# Designing a minibinder for an extradiol dioxygenase

The target is an extradiol dioxygenase from an Acidobacteriota bacterium.

Target sequence: MINGAHVVLASKNPDADHAFFRDVLKLSSIDLDGSYVIIRLPESEASIHPTDGEVPHHELYFLCDDINAFTADMKGRGVECGEIRDQGWGILVTITLPSGSPLQVYQARYKRPSESD

Starting binder: INRRFLEALLEFAGGNRDLRALFRRYARTGELDFRRFRELLRENRDLREYLVRNEERLFRRLRRAARSSAEFKVVRGLRVVFNNVVEEFEAQ

A model of the two together, with the target as the first chain:
């Protein structure tokens, strides 16, 4: 039985991105024998989309409760943030991690699976 | 966007000229203005009634016409906005 997912984020600066997840995003972690940091992610969900002419791929989005508050907090910390965009299913911003990697974050406009109990 | 998907969007718009123009702009630019779509739904009772009456057929056609993740994200956006607006009017 599947009981979780493990996401790998390939980074040009793993130490800086680790610190960002710990100190800015406030995500806890464990350290395997002092060599490997494993970050605890919040409750997650997935959707499956058709693709006809694209190479099959995976995308990662983080979710937040309030995109305006999140974006203001990121900007107040000096994090580069793109334009807030309404995609219908959510209100989305892209932030730039310390490594230069983009990270997409959105506030859902739908009732999430975790909310459908 | 592919031709079948645009045809499905235009059927979704029905006779509403502003929504048809919105979908044609999306076809040219690659971006759909969901704030405008939400406004059009709130302002146009005939459009809402048309979409509610034909809901399952119109969304099924959109889902079947979408051939990429990007096109499917548009279908999901349309579904979410439609559901939200309909719920607003049902609560009144």
């Amino acid at each position: 039985m599947i009981n979780g997912a493990h996401v790998v984020l390939a980074s040009k600066n793993p130490d800086a991105d680790h610190a960002f997840f710990r100190d800015v995003l406030k995500l806890s972690s464990i350290d395997l024998d002092g060599s490997y940091v494993i970050i605890r992610l919040p409750e997650s969900e997935a959707s499956i989309h058709p693709t006809d002419g694209e190479v099959p791929h995976h995308e990662l989005y983080f979710l937040c409760d309030d995109i305006n508050a999140f974006t203001a907090d990121m900007k107040g910390r000096g994090v580069e943030c793109g334009e807030i965009r309404d995609q219908g299913w959510g209100i989305l911003v892209t932030i730039t991690l310390p490594s230069g990697s983009p990270l997409q974050v959105y506030q859902a406009r739908y009732k999430r699976p975790s909310e459908s109990d | 966007i592919n031709r079948r998907f645009l045809e499905a969007l235009l059927e979704f718009a029905g006779g509403n000229r502003d929504l048809r123009a919105l979908f044609r702009r999306y076809a040219r630019t690659g971006e759909l203005d969901f704030r405008r779509f939400r406004e059009l739904l709130r302002e146009n009772r005939d459009l809402r009634e048309y979409l509610v009456r034909n809901e399952e057929r119109l969304f099924r056609r959109l889902r079947r016409a979408a051939r990429s993740s990007a096109e499917f994200k548009v279908v999901r956006g349309l579904r979410v906005v439609f559901n939200n607006v309909v719920e607003e009017f049902e609560a009144q």

Every structure and outcome described here comes from a model's predictions, not from an experiment.

## Helix 5 and its neighbors

Introduced into the starting binder, A66L+V80A is a predicted setback for binding. Leu66 sits closer against the target's Pro50 than alanine does, but Ala80, in helix 5, only grazes a patch that valine covers: the target's Gly88, Trp89, Arg109 and Tyr110. The binder also loses Arg67's salt bridge and Asn84's hydrogen bond. Shrinking the valine is a plausible cause, though the substitutions are not tested separately.

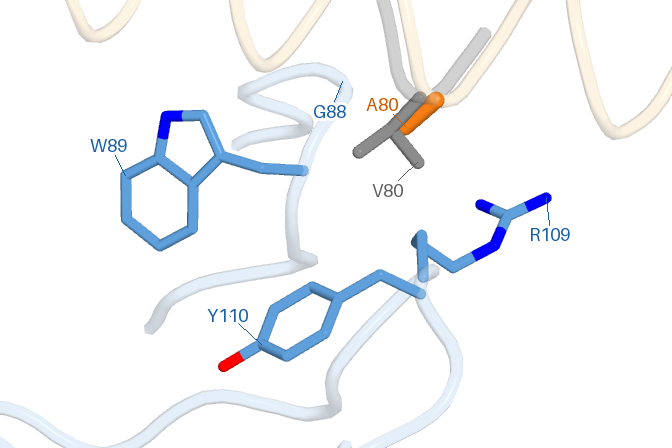
V80A beside the target's Gly88, Trp89, Arg109 and Tyr110, with the old side chain gray, the new one orange and target residues blue. Here and below, any dashes link polar atoms that lie close in one sampled model; the text follows the consensus of the predictions, so the two can differ.

Relative to the starting design, R35P+S68T makes the predicted interaction stronger, and this variant becomes the running best. Pro35, in helix 3, rests against the target's Asp86 as arginine does, while Thr68, in the loop before helix 5, brushes the same residues as serine. The contacts do not explain the gain, and neither substitution can take the credit alone.

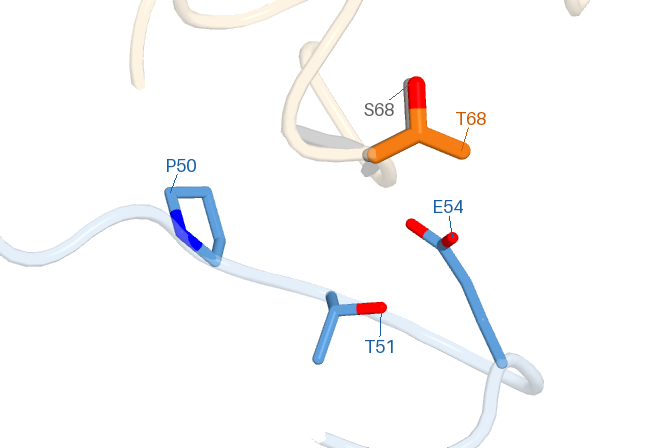
S68T near the target's Pro50, Thr51 and Glu54.

Under R76F, predicted affinity goes up, and the substitution is carried forward. The binder's Arg76, in helix 5, lies against the target's Trp89 and hydrogen-bonds to Tyr110. Phenylalanine gives up that bond but presses against both rings, suggesting that this aromatic patch prefers a flat, nonpolar partner to a flexible, charged one.

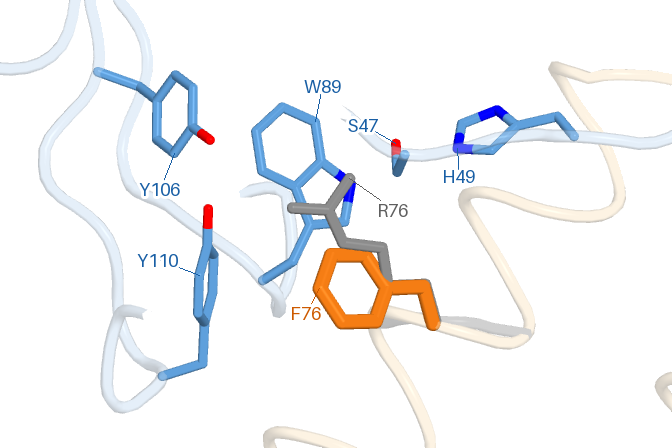
R76F among the target's Ser47, His49, Trp89, Tyr106 and Tyr110.

## Helix 1

L6F is predicted to be a neutral change for binding and is not kept. Neither leucine nor phenylalanine at this helix 1 position makes lasting contact with the target, so the ring has no obvious partner there.

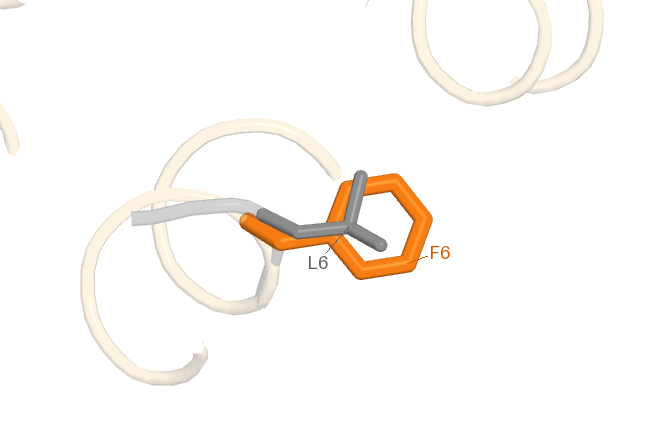
L6F, with no target residue close enough to be drawn.

## Around the target's His49 and Trp89

Relative to the running best, S69E+V81I makes the modelled interaction weaker. The binder's Ser69, early in helix 5, nestles against the target's His49, hydrogen-bonds to it and forms a backbone bond with Pro50. Glutamate trades these for a hydrogen bond to the target's His57 and brings its negative charge near Glu59, a likely source of repulsion.

Ile81 touches the target's Gly88 just as valine does. Elsewhere, the binder's Phe34 gains contact with Asp86, but Arg38's salt bridge, Arg67's backbone bond and Val80's contact with Gly88 disappear. Position 69 is the likelier cause, though this pair cannot prove it.

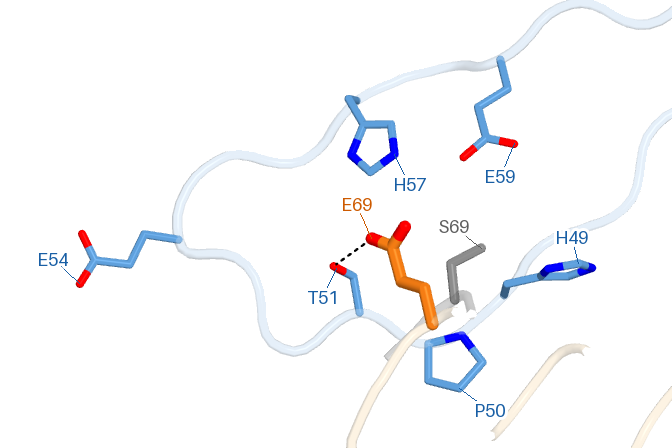
S69E with the target's His49, Pro50, Thr51, Glu54, His57 and Glu59.

Under T68V, computed affinity holds steady, so Thr68 stays. Valine settles against the target's Gly53 and Glu54, where threonine makes only glancing contacts, and the binder's Arg67 and Ser69 gain backbone hydrogen bonds to that stretch. More contacts do not automatically make a better design.

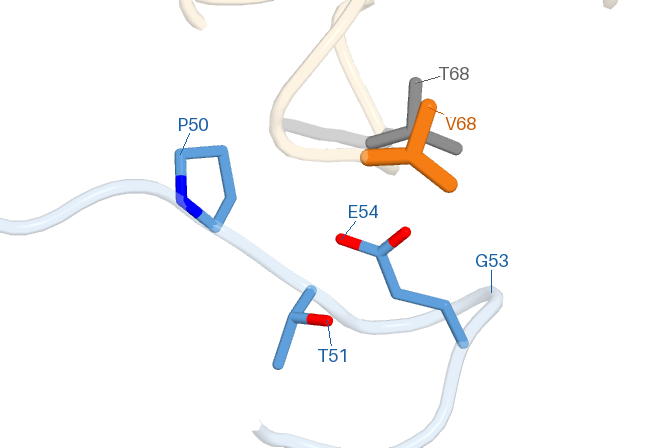
T68V beside the target's Pro50, Thr51, Gly53 and Glu54.

Introduced into this binder, K73N is a predicted setback. Lys73 extends from helix 5 along the target's His49, forming a salt bridge with Glu59 and a hydrogen bond with Tyr61. Asparagine, short and uncharged, merely skims His49 and Trp89. The site appears to need lysine's reach, its charge or both.

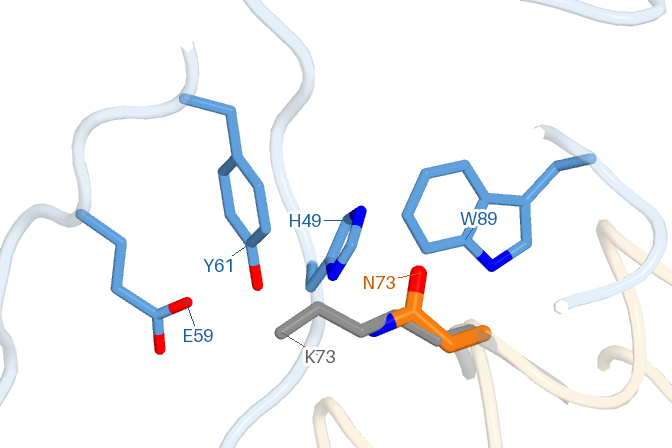
K73N with the target's His49, Glu59, Tyr61 and Trp89.

Relative to the running best, R67V+G77Q makes the predicted interaction far weaker. The binder's Arg67 normally lies against the target's Asp52 and bonds to its backbone, while Gly77, in helix 5, lightly touches Gln87, Gly88 and Trp89. The variant cannot be placed reliably on the target, so its contacts are unknown. Glutamine may crowd a spot that suits glycine, but losing the arginine could also matter.

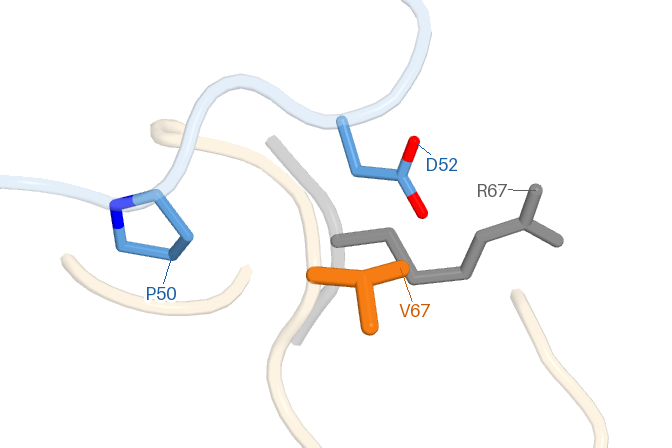
R67V near the target's Pro50 and Asp52.

Under F76P, predicted affinity goes down sharply. Proline keeps only a faint contact with the target's Trp89 and none with Tyr110. New backbone bonds appear elsewhere, but the binder's Ser69 loses its bond to Pro50, Val80 leaves Tyr110, and Asn84 releases the backbone of Arg109. Besides removing the aromatic ring, proline probably distorts helix 5, since it cannot donate a helical hydrogen bond.

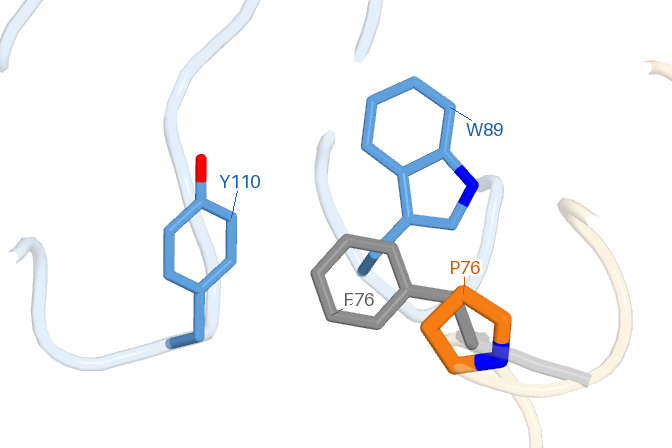
F76P facing the target's Trp89 and Tyr110.

## Helix 3

F34Y is a neutral change for predicted binding and is set aside. The binder's Phe34 lies against the target's Gln87 and Gly88. Tyrosine keeps those contacts and extends to Asp86, while the binder's Lys73 loses its hydrogen bond to Tyr61.

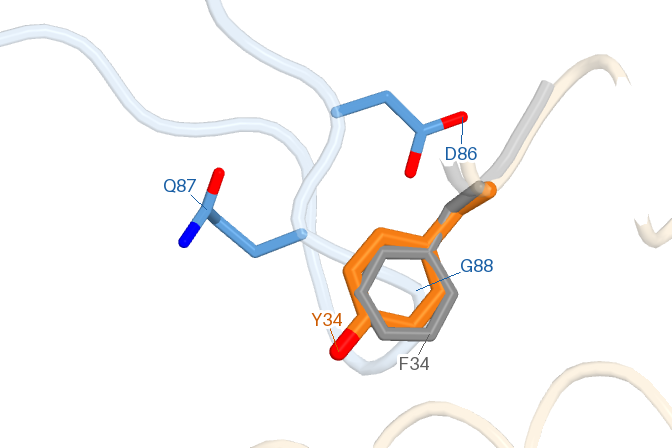
F34Y alongside the target's Asp86, Gln87 and Gly88.

Relative to the running best, F34Q makes the modelled interaction neither stronger nor weaker, and Phe34 remains. Glutamine covers the same target residues, Gln87 and Gly88, while binder residues 67 to 69 gain contacts with Gly53 and Glu54. Position 34 seems not to require an aromatic ring.

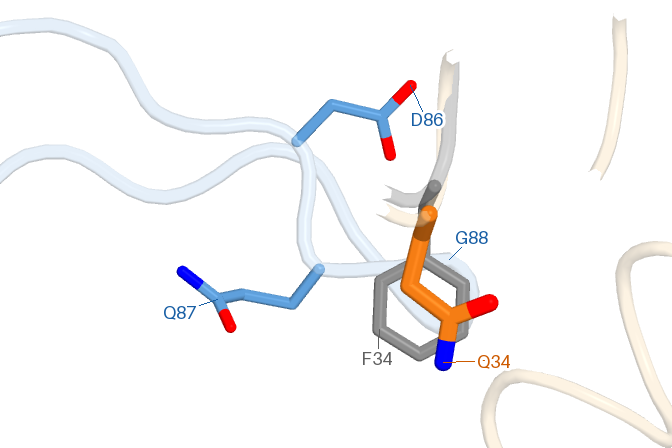
F34Q alongside the target's Asp86, Gln87 and Gly88.

## Helix 5 and positions outside the interface

Under F72M+F82I, predicted affinity goes up, and both helix 5 substitutions join the running best. Met72 lies against the target's His49 and Pro50, as phenylalanine does, and position 82 has no persistent target contact with either side chain. Flexible methionine might fit more comfortably, or isoleucine might suit the binder's fold, but the contacts do not settle it.

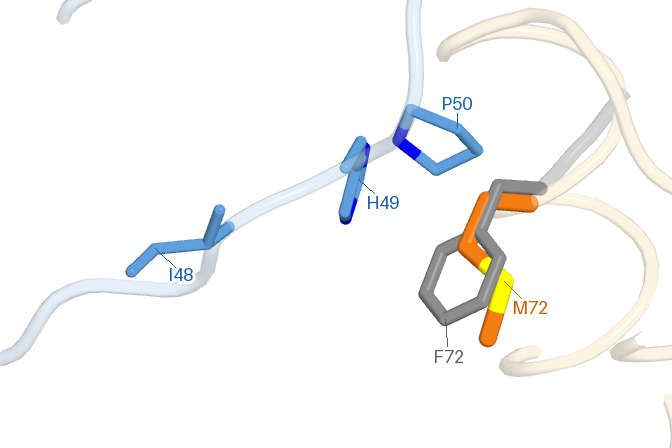
F72M next to the target's Ile48, His49 and Pro50.

Introduced into this binder, F5L+E56R is computed to be neutral and is not adopted. Position 5, in helix 1, and position 56, in helix 4, stay clear of steady target contact before and after, which may explain why even a charge reversal makes little difference.

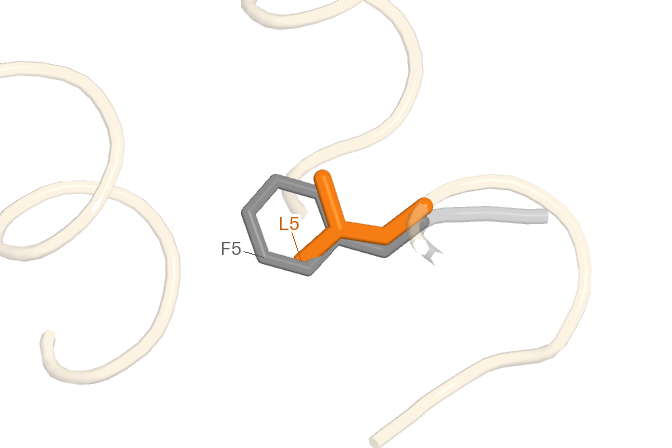
F5L, with no target residue near enough to be shown.

## The target-facing side of helix 5 and its loop

Relative to the running best, S69F makes the predicted interaction much weaker. Phenylalanine spreads over the target's His49, Thr51, His57 and Glu59 and gains a backbone bond to Glu54. However, serine's hydrogen bonds to His49 and Pro50 vanish, and the binder's Lys73 loses contact with His49. Like the glutamate variant, this suggests that a larger side chain disrupts the close fit serine allows.

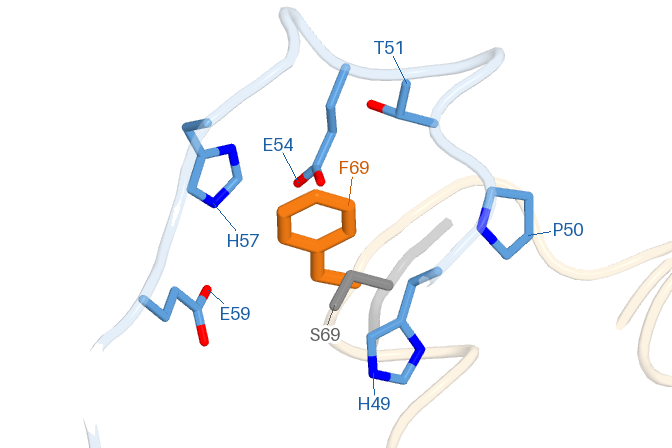
S69F among the target's His49, Pro50, Thr51, Glu54, His57 and Glu59.

Under R67H+F76N, expected affinity goes down. His67 keeps the backbone bond to the target's Asp52 but loses arginine's side-chain contact and salt bridge. Asn76 exchanges contact with the target's Trp89 and Tyr110 for a hydrogen bond to His49, and the binder's Thr68 moves against Glu54. Either substitution could be responsible, although the result fits the apparent preference for a ring at 76.

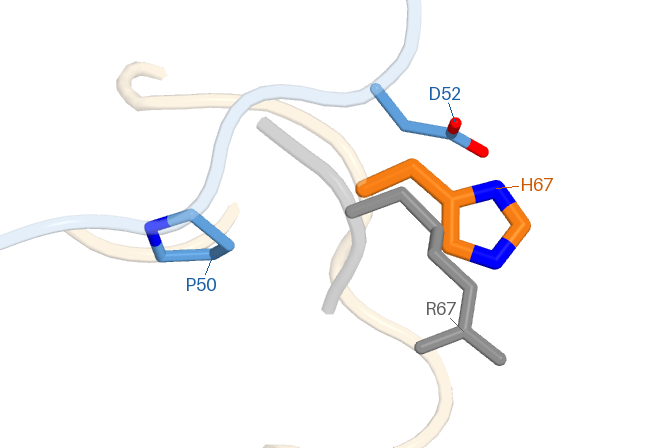
R67H beside the target's Pro50 and Asp52.

Introduced into this binder, G77W+V80G is a major predicted setback, leaving no trustworthy binding arrangement. Bulky tryptophan replaces a glycine lying near the target's Gln87, Gly88 and Trp89, while Gly80 lacks the side chain that covers Gly88, Trp89, Arg109 and Tyr110. Crowding, lost nonpolar contact and a less stable helix are all possible explanations.

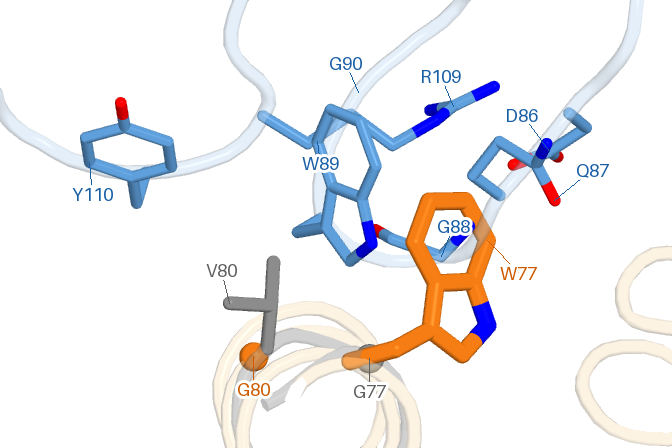
V80G and G77W, laid onto the earlier design's pose, with the target's Asp86, Gln87, Gly88, Trp89, Gly90, Arg109 and Tyr110.

## What this target wants

The best design overall carries R35P+S68T+F72M+R76F+F82I. It is predicted to bind far better than the starting design, and its interface is modelled with confidence.

Final binder: INRRFLEALLEFAGGNRDLRALFRRYARTGELDFPRFRELLRENRDLREYLVRNEERLFRRLRRAARTSAEMKVVFGLRVVINNVVEEFEAQ

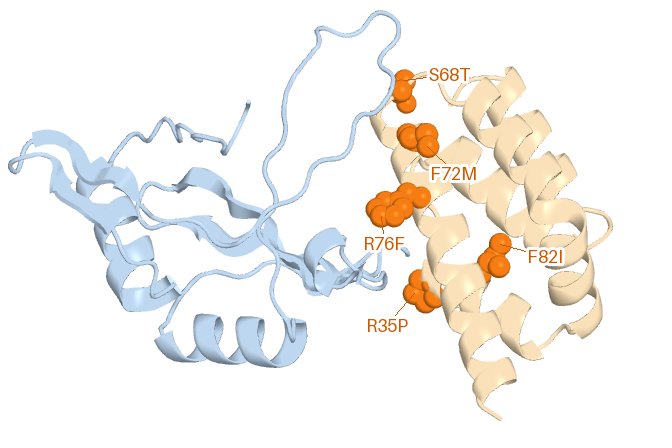
The final complex, with the target pale blue, the binder pale orange and side chains that differ from the start shown as orange spheres.

The predictions favor an interface carried largely by the binder's helix 5. They support small, hydrogen-bonding Ser69 at the target's His49 and Pro50, long, positive Lys73 reaching Glu59 and Tyr61, and aromatic Phe76 against Trp89 and Tyr110. On evidence from paired substitutions only, they also favor nonpolar Met72 and Val80, glycine at 77, and Arg67 opposite the target's Asp52.

The binder's Glu31 and Arg38 form salt bridges with the target's Arg85 and Asp86, and Asn84 bonds to the backbone of Arg109, though none of these is tested by substitution. Binder positions 34 and 68 tolerate the alternatives tried.

The predictions argue against bulk at 69, a short, neutral residue at 73 and proline at 76. More tentatively, they disfavor negative charge near the target's Glu59, enlarging the binder's Gly77 and shrinking its Val80.